User: The target is Mth938-like domain-containing protein.

Target sequence: MVRIDSTTFGEIKIDGKVYYSDVIVWWDGRVEYREKSHVFAVDEYAKIAKEKPDCIVVGTGQAGVVRLEPQVLDLAREQGIEIFTEKSPKAIEIFNAFVKEGKRAVAVIHVTC

Starting binder: SPEITDEQLDRIFRLARRNPELFFRVFLRFLNGGGGEEEEEEEEEEEEEREIVRVLSGLSPEQLRQLYNLF

Predicted complex (target, then binder):
């Protein structure tokens, strides 16, 4: 069972390993690097949605800088995918809770501002 | 544009780690052209805010945008 252990400015620890970049964390334990961006855009959403997750948890950074393109919200609603947005320290808690419930959760985590 | 020195980056990173929300609030002011205008805040935040303002005031608009892309 994958667990996001902690995040501080510029860092995130997942299953005991520290990463220094933004990440996508999947319910099955896959961790992918993502290019740092202050926008969660439709193209990134679409790649995730192809796997048909139950929910996407967007960690908006330690100060909450990340914004979602409005079309992402429209598409998620149409496709039955719940989206949660929180500052990254809280987003990882929500992700961990969903994984414990057996949900197909995906965390998209910005680790800086 | 002139490069941000390693010493400047280290100082900036430490300020952002200490209080990310305050740091980003001040940083957005600089990105939007406002700069060092003071706000009515708690006295302890005011001291930390002045330190952030001092560090960011030394950066050009282009350096501020480069810094934004790092964060």
């Amino acid at each position: 069972m994958v667990r996001i252990d902690s995040t501080t400015f510029g860092e995130i620890k997942i299953d005991g390993k520290v990463y220094y970049s933004d990440v996508i964390v999947w319910w099955d334990g896959r961790v992918e690097y993502r290019e740092k961006s202050h926008v969660f855009a439709v193209d990134e959403y679409a790649k995730i949605a192809k796997e048909k997750p139950d929910c996407i948890v967007v960690g908006t950074g330690q100060a909450g800088v990340v914004r979602l393109e409005p079309q992402v919200l429209d598409l998620a609603r149409e496709q039955g995918i719940e989206i949660f947005t929180e500052k990254s320290p809280k987003a990882i808690e929500i992700f961990n809770a969903f994984v414990k419930e057996g949900k197909r959760a995906v965390a998209v985590i910005h680790v800086t501002c | 544009s002139p490069e941000i020195t390693d010493e400047q980056l280290d100082r900036i990173f430490r300020l952002a780690r200490r209080n990310p929300e305050l740091f980003f609030r001040v940083f957005l002011r600089f990105l939007n052209g406002g700069g060092g205008e003071e706000e009515e805040e708690e006295e302890e935040e005011e001291e930390e805010e002045r330190e952030i303002v001092r560090v960011l005031s030394g950066l050009s608009p282009e350096q501020l945008r480069q810094l934004y892309n790092l964060f």

All structures and binding outcomes here are computed predictions, not measurements.

Which is predicted to bind more tightly, the mutant with F24I and Y68I or the starting binder?

Advisor: The starting binder, so it remains the incumbent, the best design so far. Its Phe24 rests against the target's Ala63, Val65 and Cys113, while its Tyr68 touches Val65 and hydrogen-bonds to His38. The mutant cannot be placed reliably. Losing aromatic surface may be the cause, but neither edit can be blamed alone.

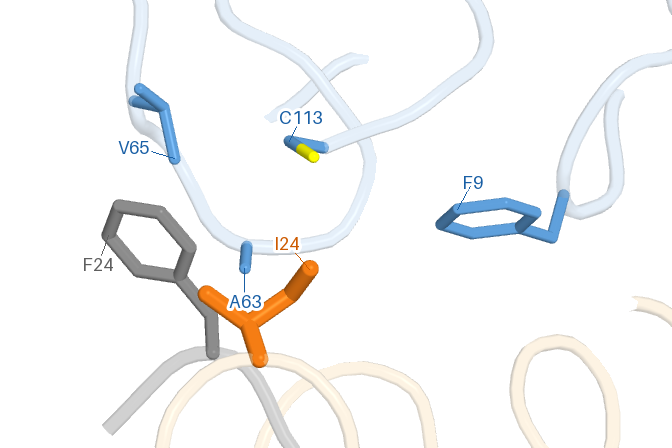
F24I, with the old side chain in gray, the new one in orange, and target residues Phe9, Ala63, Val65 and Cys113 in blue. Dashes in these pictures mark polar contacts in a single prediction; the text follows the consensus of the predictions, so the two can differ.

User: Would skipping E21D mean missing a better binder?

Advisor: No, predicted binding is about the same. The binder's Glu21 touches target Ala63 and forms a salt bridge with Lys87. The shorter aspartate keeps only the bridge, suggesting that this Ala63 contact is dispensable.

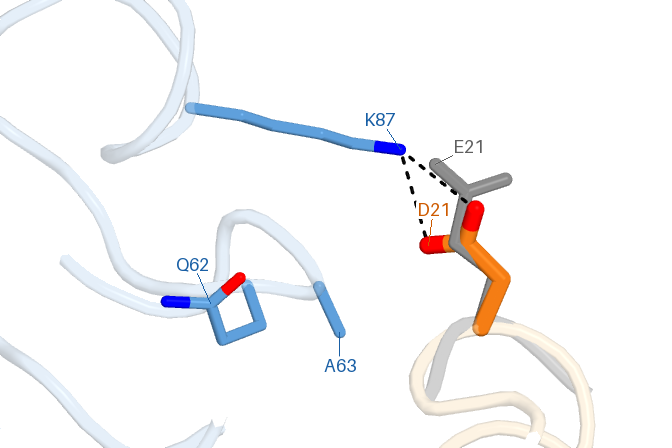
E21D beside target Gln62, Ala63 and Lys87.

User: After R17W, does the binder attach better than before?

Advisor: No, it is predicted to attach less well. Arg17, in the binder's first helix, lies against target Phe9, and with tryptophan no dependable binding mode emerges. A rigid, bulky ring may not fit where a flexible chain does.

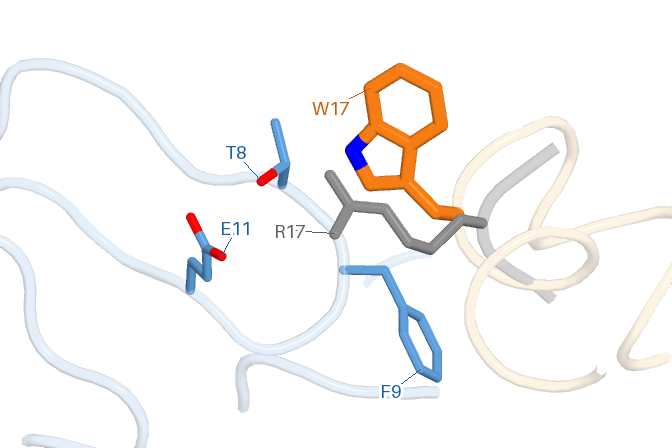
R17W with target Thr8, Phe9 and Glu11.

User: Following F24Y, how does the binder compare with the incumbent?

Advisor: Its modelled binding is comparable, so the edit is not kept. From the binder's second helix, tyrosine meets target Ala63, Val65 and Cys113 just as phenylalanine does. The added hydroxyl seems tolerated but finds no hydrogen-bond partner on the target.

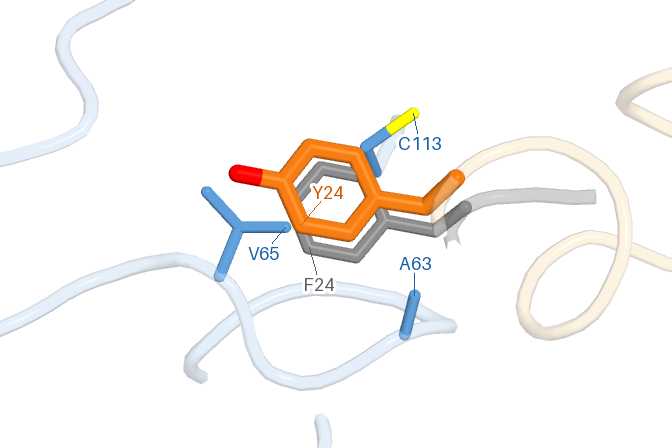
F24Y near target Ala63, Val65 and Cys113.

User: Which binds more tightly, the mutant with L70I and F71W or the incumbent?

Advisor: The incumbent, by a wide predicted margin. The binder's Leu70 only grazes target Lys36 and Thr112. Its terminal Phe71, however, nestles against target Phe9, Thr112 and Cys113, and hydrogen-bonds through its backbone to His38, His110, Thr112 and Cys113. The mutant has no convincing placement. An oversized tryptophan is a plausible cause, though the edits are not separated.

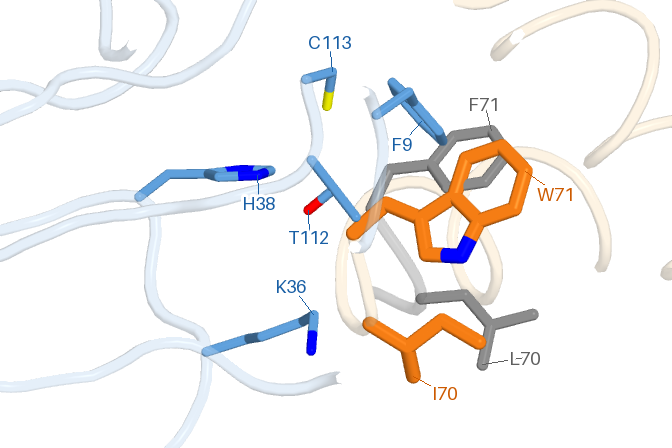
F71W and L70I with target Phe9, Lys36, His38, Thr112 and Cys113.

User: If I drop the mutant with P20Q and F24W, do I miss a better binder?

Advisor: No, predicted binding declines. In the incumbent's second helix, Pro20 leans on target Gln62, and Phe24 on Ala63, Val65 and Cys113. The mutant's position on the target is too uncertain for contacts to show which edit is responsible.

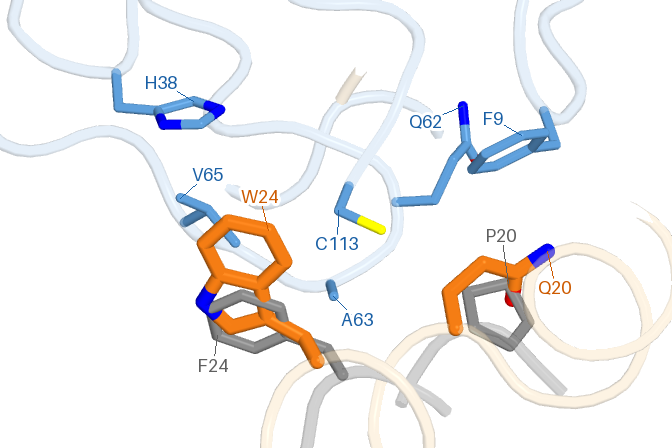
F24W and P20Q among target Phe9, His38, Gln62, Ala63, Val65 and Cys113.

User: With E21D and N69D together, does the binder attach better?

Advisor: No, it is expected to attach about as before, and the incumbent stays. The binder's Asp21 again keeps the bridge to target Lys87 and gives up Ala63. Position 69, in the fourth helix, makes no lasting target contact with either side chain. The binder's Phe23 picks up target Cys113, without evident benefit.

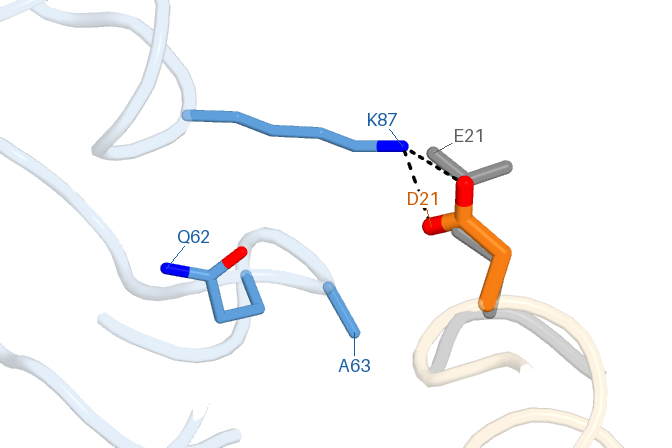
E21D with target Gln62, Ala63 and Lys87.

User: How does F24W alone compare with the incumbent?

Advisor: It is predicted to bind better and becomes the incumbent. The binder's Trp24 keeps target Val65 and Cys113 and trades Ala63 for His38, while its Arg17 gains a hydrogen bond to the backbone of target Phe9. The larger ring probably fills the space between these target loops more fully. This also points to P20Q as the liability in the earlier pair, perhaps because proline's rigidity helps set up the helix.

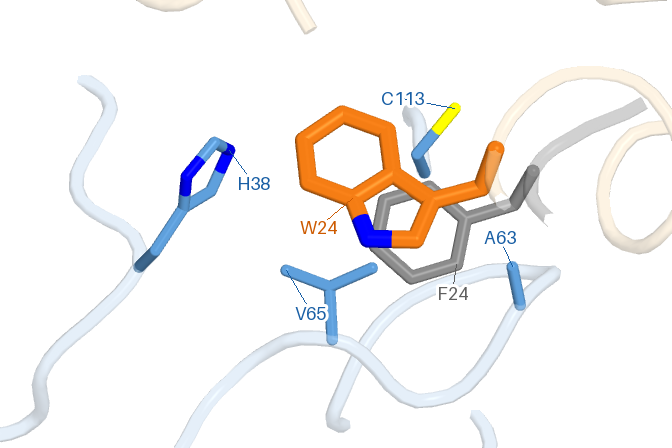
F24W beside target His38, Ala63, Val65 and Cys113.

User: Compare the mutant carrying W24I and F71I with the new incumbent: which binds more tightly?

Advisor: The incumbent, according to the prediction. The binder's Ile24 gives up target His38 and returns to Ala63, keeping Val65 and Cys113. Its Ile71 preserves the backbone hydrogen bonds and touches target Phe9, which Phe71 no longer does in the incumbent. Meanwhile, the binder's Pro20 loses a contact with Phe9. This pair alone cannot apportion the decline.

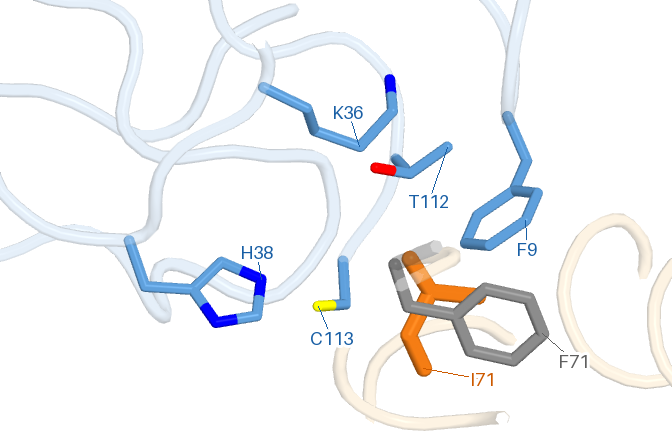
F71I with target Phe9, Lys36, His38, Thr112 and Cys113.

User: Would passing over F71I by itself mean missing a better binder?

Advisor: Yes, predicted binding improves, and Ile71 joins Trp24 in the incumbent. Isoleucine adds contact with target Phe9 and retains Cys113, although its backbone bond to His38 goes, as does the contact between binder Pro20 and Phe9. A compact, branched hydrophobe may suit this spot better than a ring. The previous mutant differs from this one only by W24I, which implicates that edit in its decline.

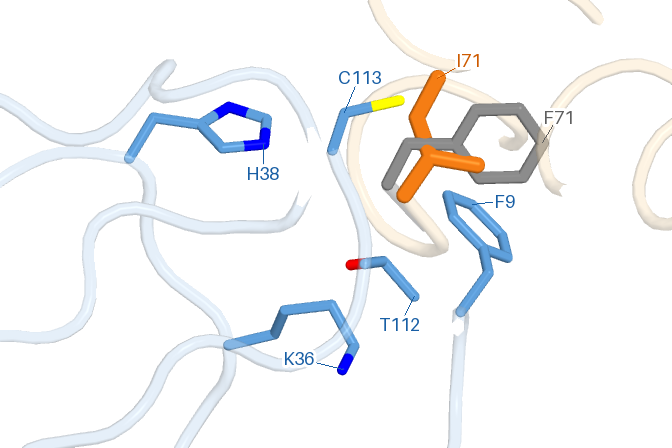
F71I among target Phe9, Lys36, His38, Thr112 and Cys113.

User: After I71Q, does the binder attach better than before?

Advisor: No, it is predicted to attach far less well. The binder's Gln71 keeps the backbone hydrogen bonds and even regains the one to target His38, but it loses Phe9 and lies against Cys113 alone. A polar amide is presumably a poor substitute for hydrocarbon beside that aromatic ring.

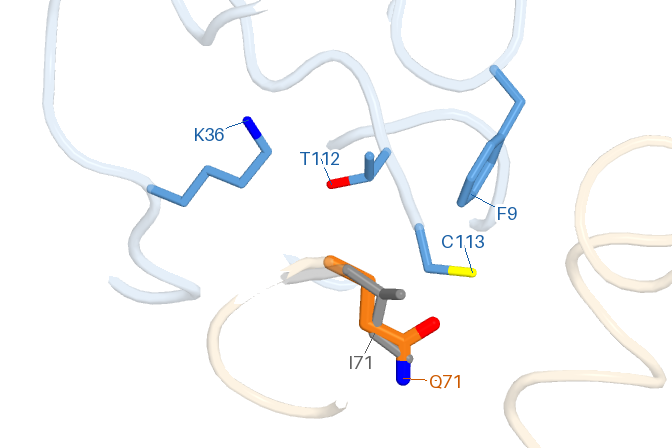
I71Q near target Phe9, Lys36, Thr112 and Cys113.

User: Following E21D and Y68F, how does binding compare with the incumbent's?

Advisor: It is computed to be comparable, so neither edit is carried forward. The binder's Asp21 loses target Ala63 but still pairs with Lys87. Its Phe68 stays against target His38 without tyrosine's hydrogen bond, suggesting that the hydroxyl contributes little.

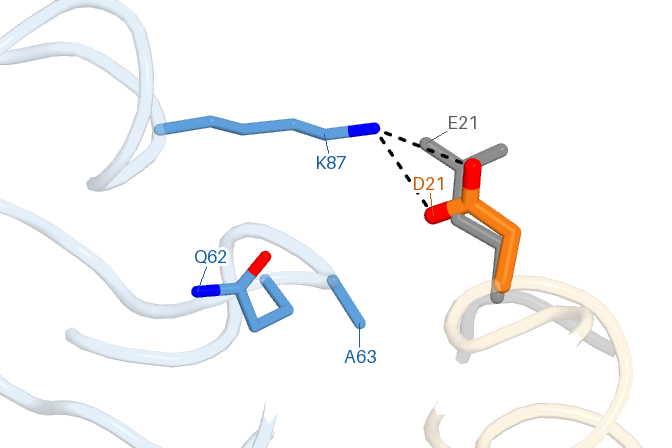
E21D near target Gln62, Ala63 and Lys87.

User: Which binds more tightly, the I71Y mutant or the incumbent?

Advisor: The prediction favors the incumbent. The binder's Tyr71 keeps target Phe9 and Cys113, adding packing against Thr112 and a backbone bond to His38, and its Phe23 also reaches Cys113. These contacts do not explain the decline, but they show that touching Phe9 is not enough.

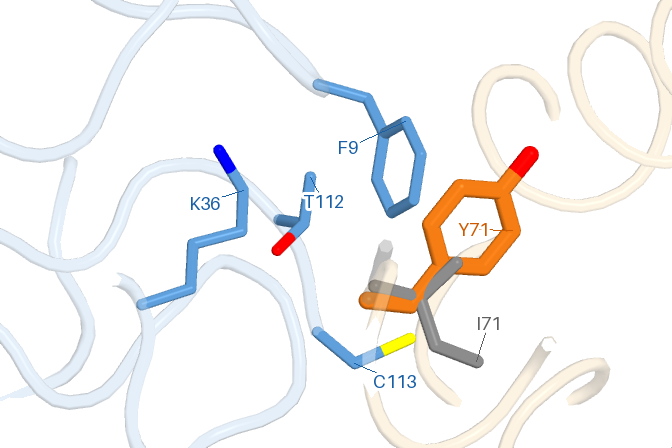
I71Y with target Phe9, Lys36, Thr112 and Cys113.

User: If I leave out the mutant with E21Y and Y68N, am I missing a better binder?

Advisor: No, binding is expected to weaken. The binder's Tyr21 loses the salt bridge to target Lys87 and only brushes Ala63, while its short Asn68 loses hold of His38. New contacts from binder Phe23 to target Cys113, and from the binder's Ile71 backbone to His38, apparently do not compensate. Either edit, or both, could be responsible.

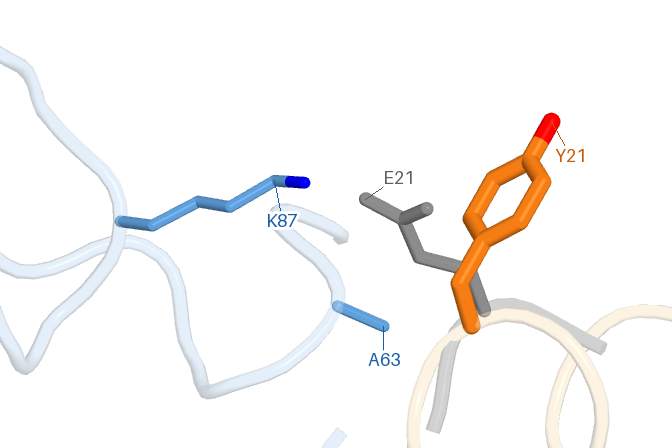
E21Y beside target Ala63 and Lys87.

User: With A16G and F23L, does the binder attach better than before?

Advisor: Yes, it is predicted to attach better, and both edits enter the incumbent. In the binder's first helix, Ala16 sits against target Phe9, which Gly16 hardly reaches. In the second, Phe23 merely skims target Cys113, whereas Leu23 settles against Phe9. The binder's Phe13 also gains target Gly10, and its Pro20 regains Phe9. The smaller residues may let both helices close around this target loop, though neither edit can be credited alone.

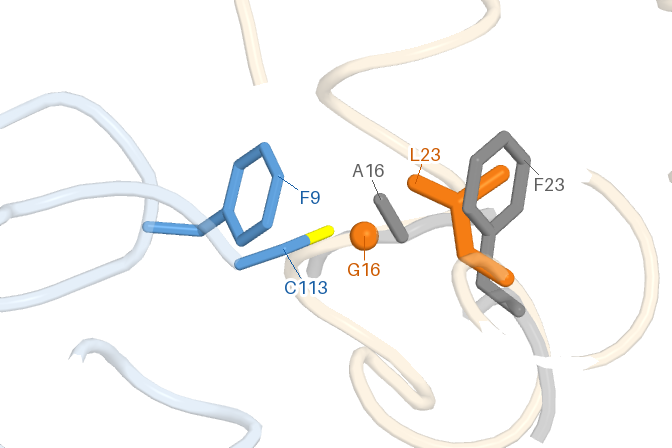
F23L and A16G with target Phe9 and Cys113.

User: Following I71H, how does the binder compare with the incumbent?

Advisor: Its predicted binding is far worse. The binder's Ile71 fits against target Phe9 and Cys113, with backbone bonds to His110, Thr112 and Cys113, but histidine yields no trustworthy bound arrangement. As with glutamine, polarity probably suits this spot poorly.

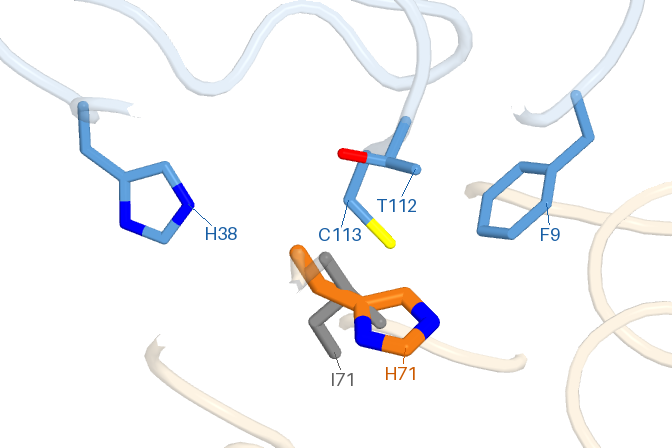
I71H near target Phe9, His38, Thr112 and Cys113.

User: Which design is best overall?

Advisor: The one carrying A16G, F23L, F24W and F71I. It is predicted to bind far better than the starting binder, with a confidently modelled interface.

Final binder: SPEITDEQLDRIFRLGRRNPELLWRVFLRFLNGGGGEEEEEEEEEEEEEREIVRVLSGLSPEQLRQLYNLI

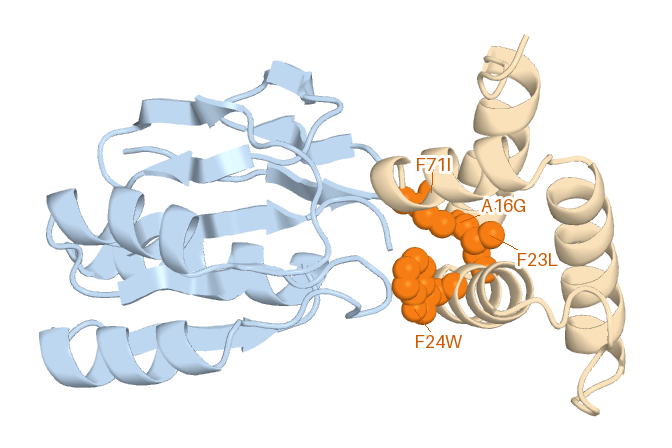
The whole final complex, with the target in pale blue, the binder in pale orange and the side chains that differ from the start as orange spheres.

User: What does this target want from a binder?

Advisor: The predictions favor close nonpolar packing around the target's Phe9, supplied by the binder's Phe13, Pro20, Leu23, Ile71 and the flexible chain of Arg17. Gly16 and Leu23 are supported only as a pair. At binder position 71, a compact hydrophobe fares best, with its backbone bonded to target His110, Thr112 and Cys113. At position 24, the preference is for tryptophan's large ring, spanning target His38, Val65 and Cys113. Either acidic residue at binder position 21 can pair with target Lys87, and either tyrosine or phenylalanine at 68 can cover target His38.

Above all, the predictions disfavor polar glutamine or histidine at binder position 71, where aromatic rings also trail isoleucine. They likewise argue against tryptophan at 17, glutamine at 20, isoleucine at 24, and giving up the acid at 21 together with the ring at 68.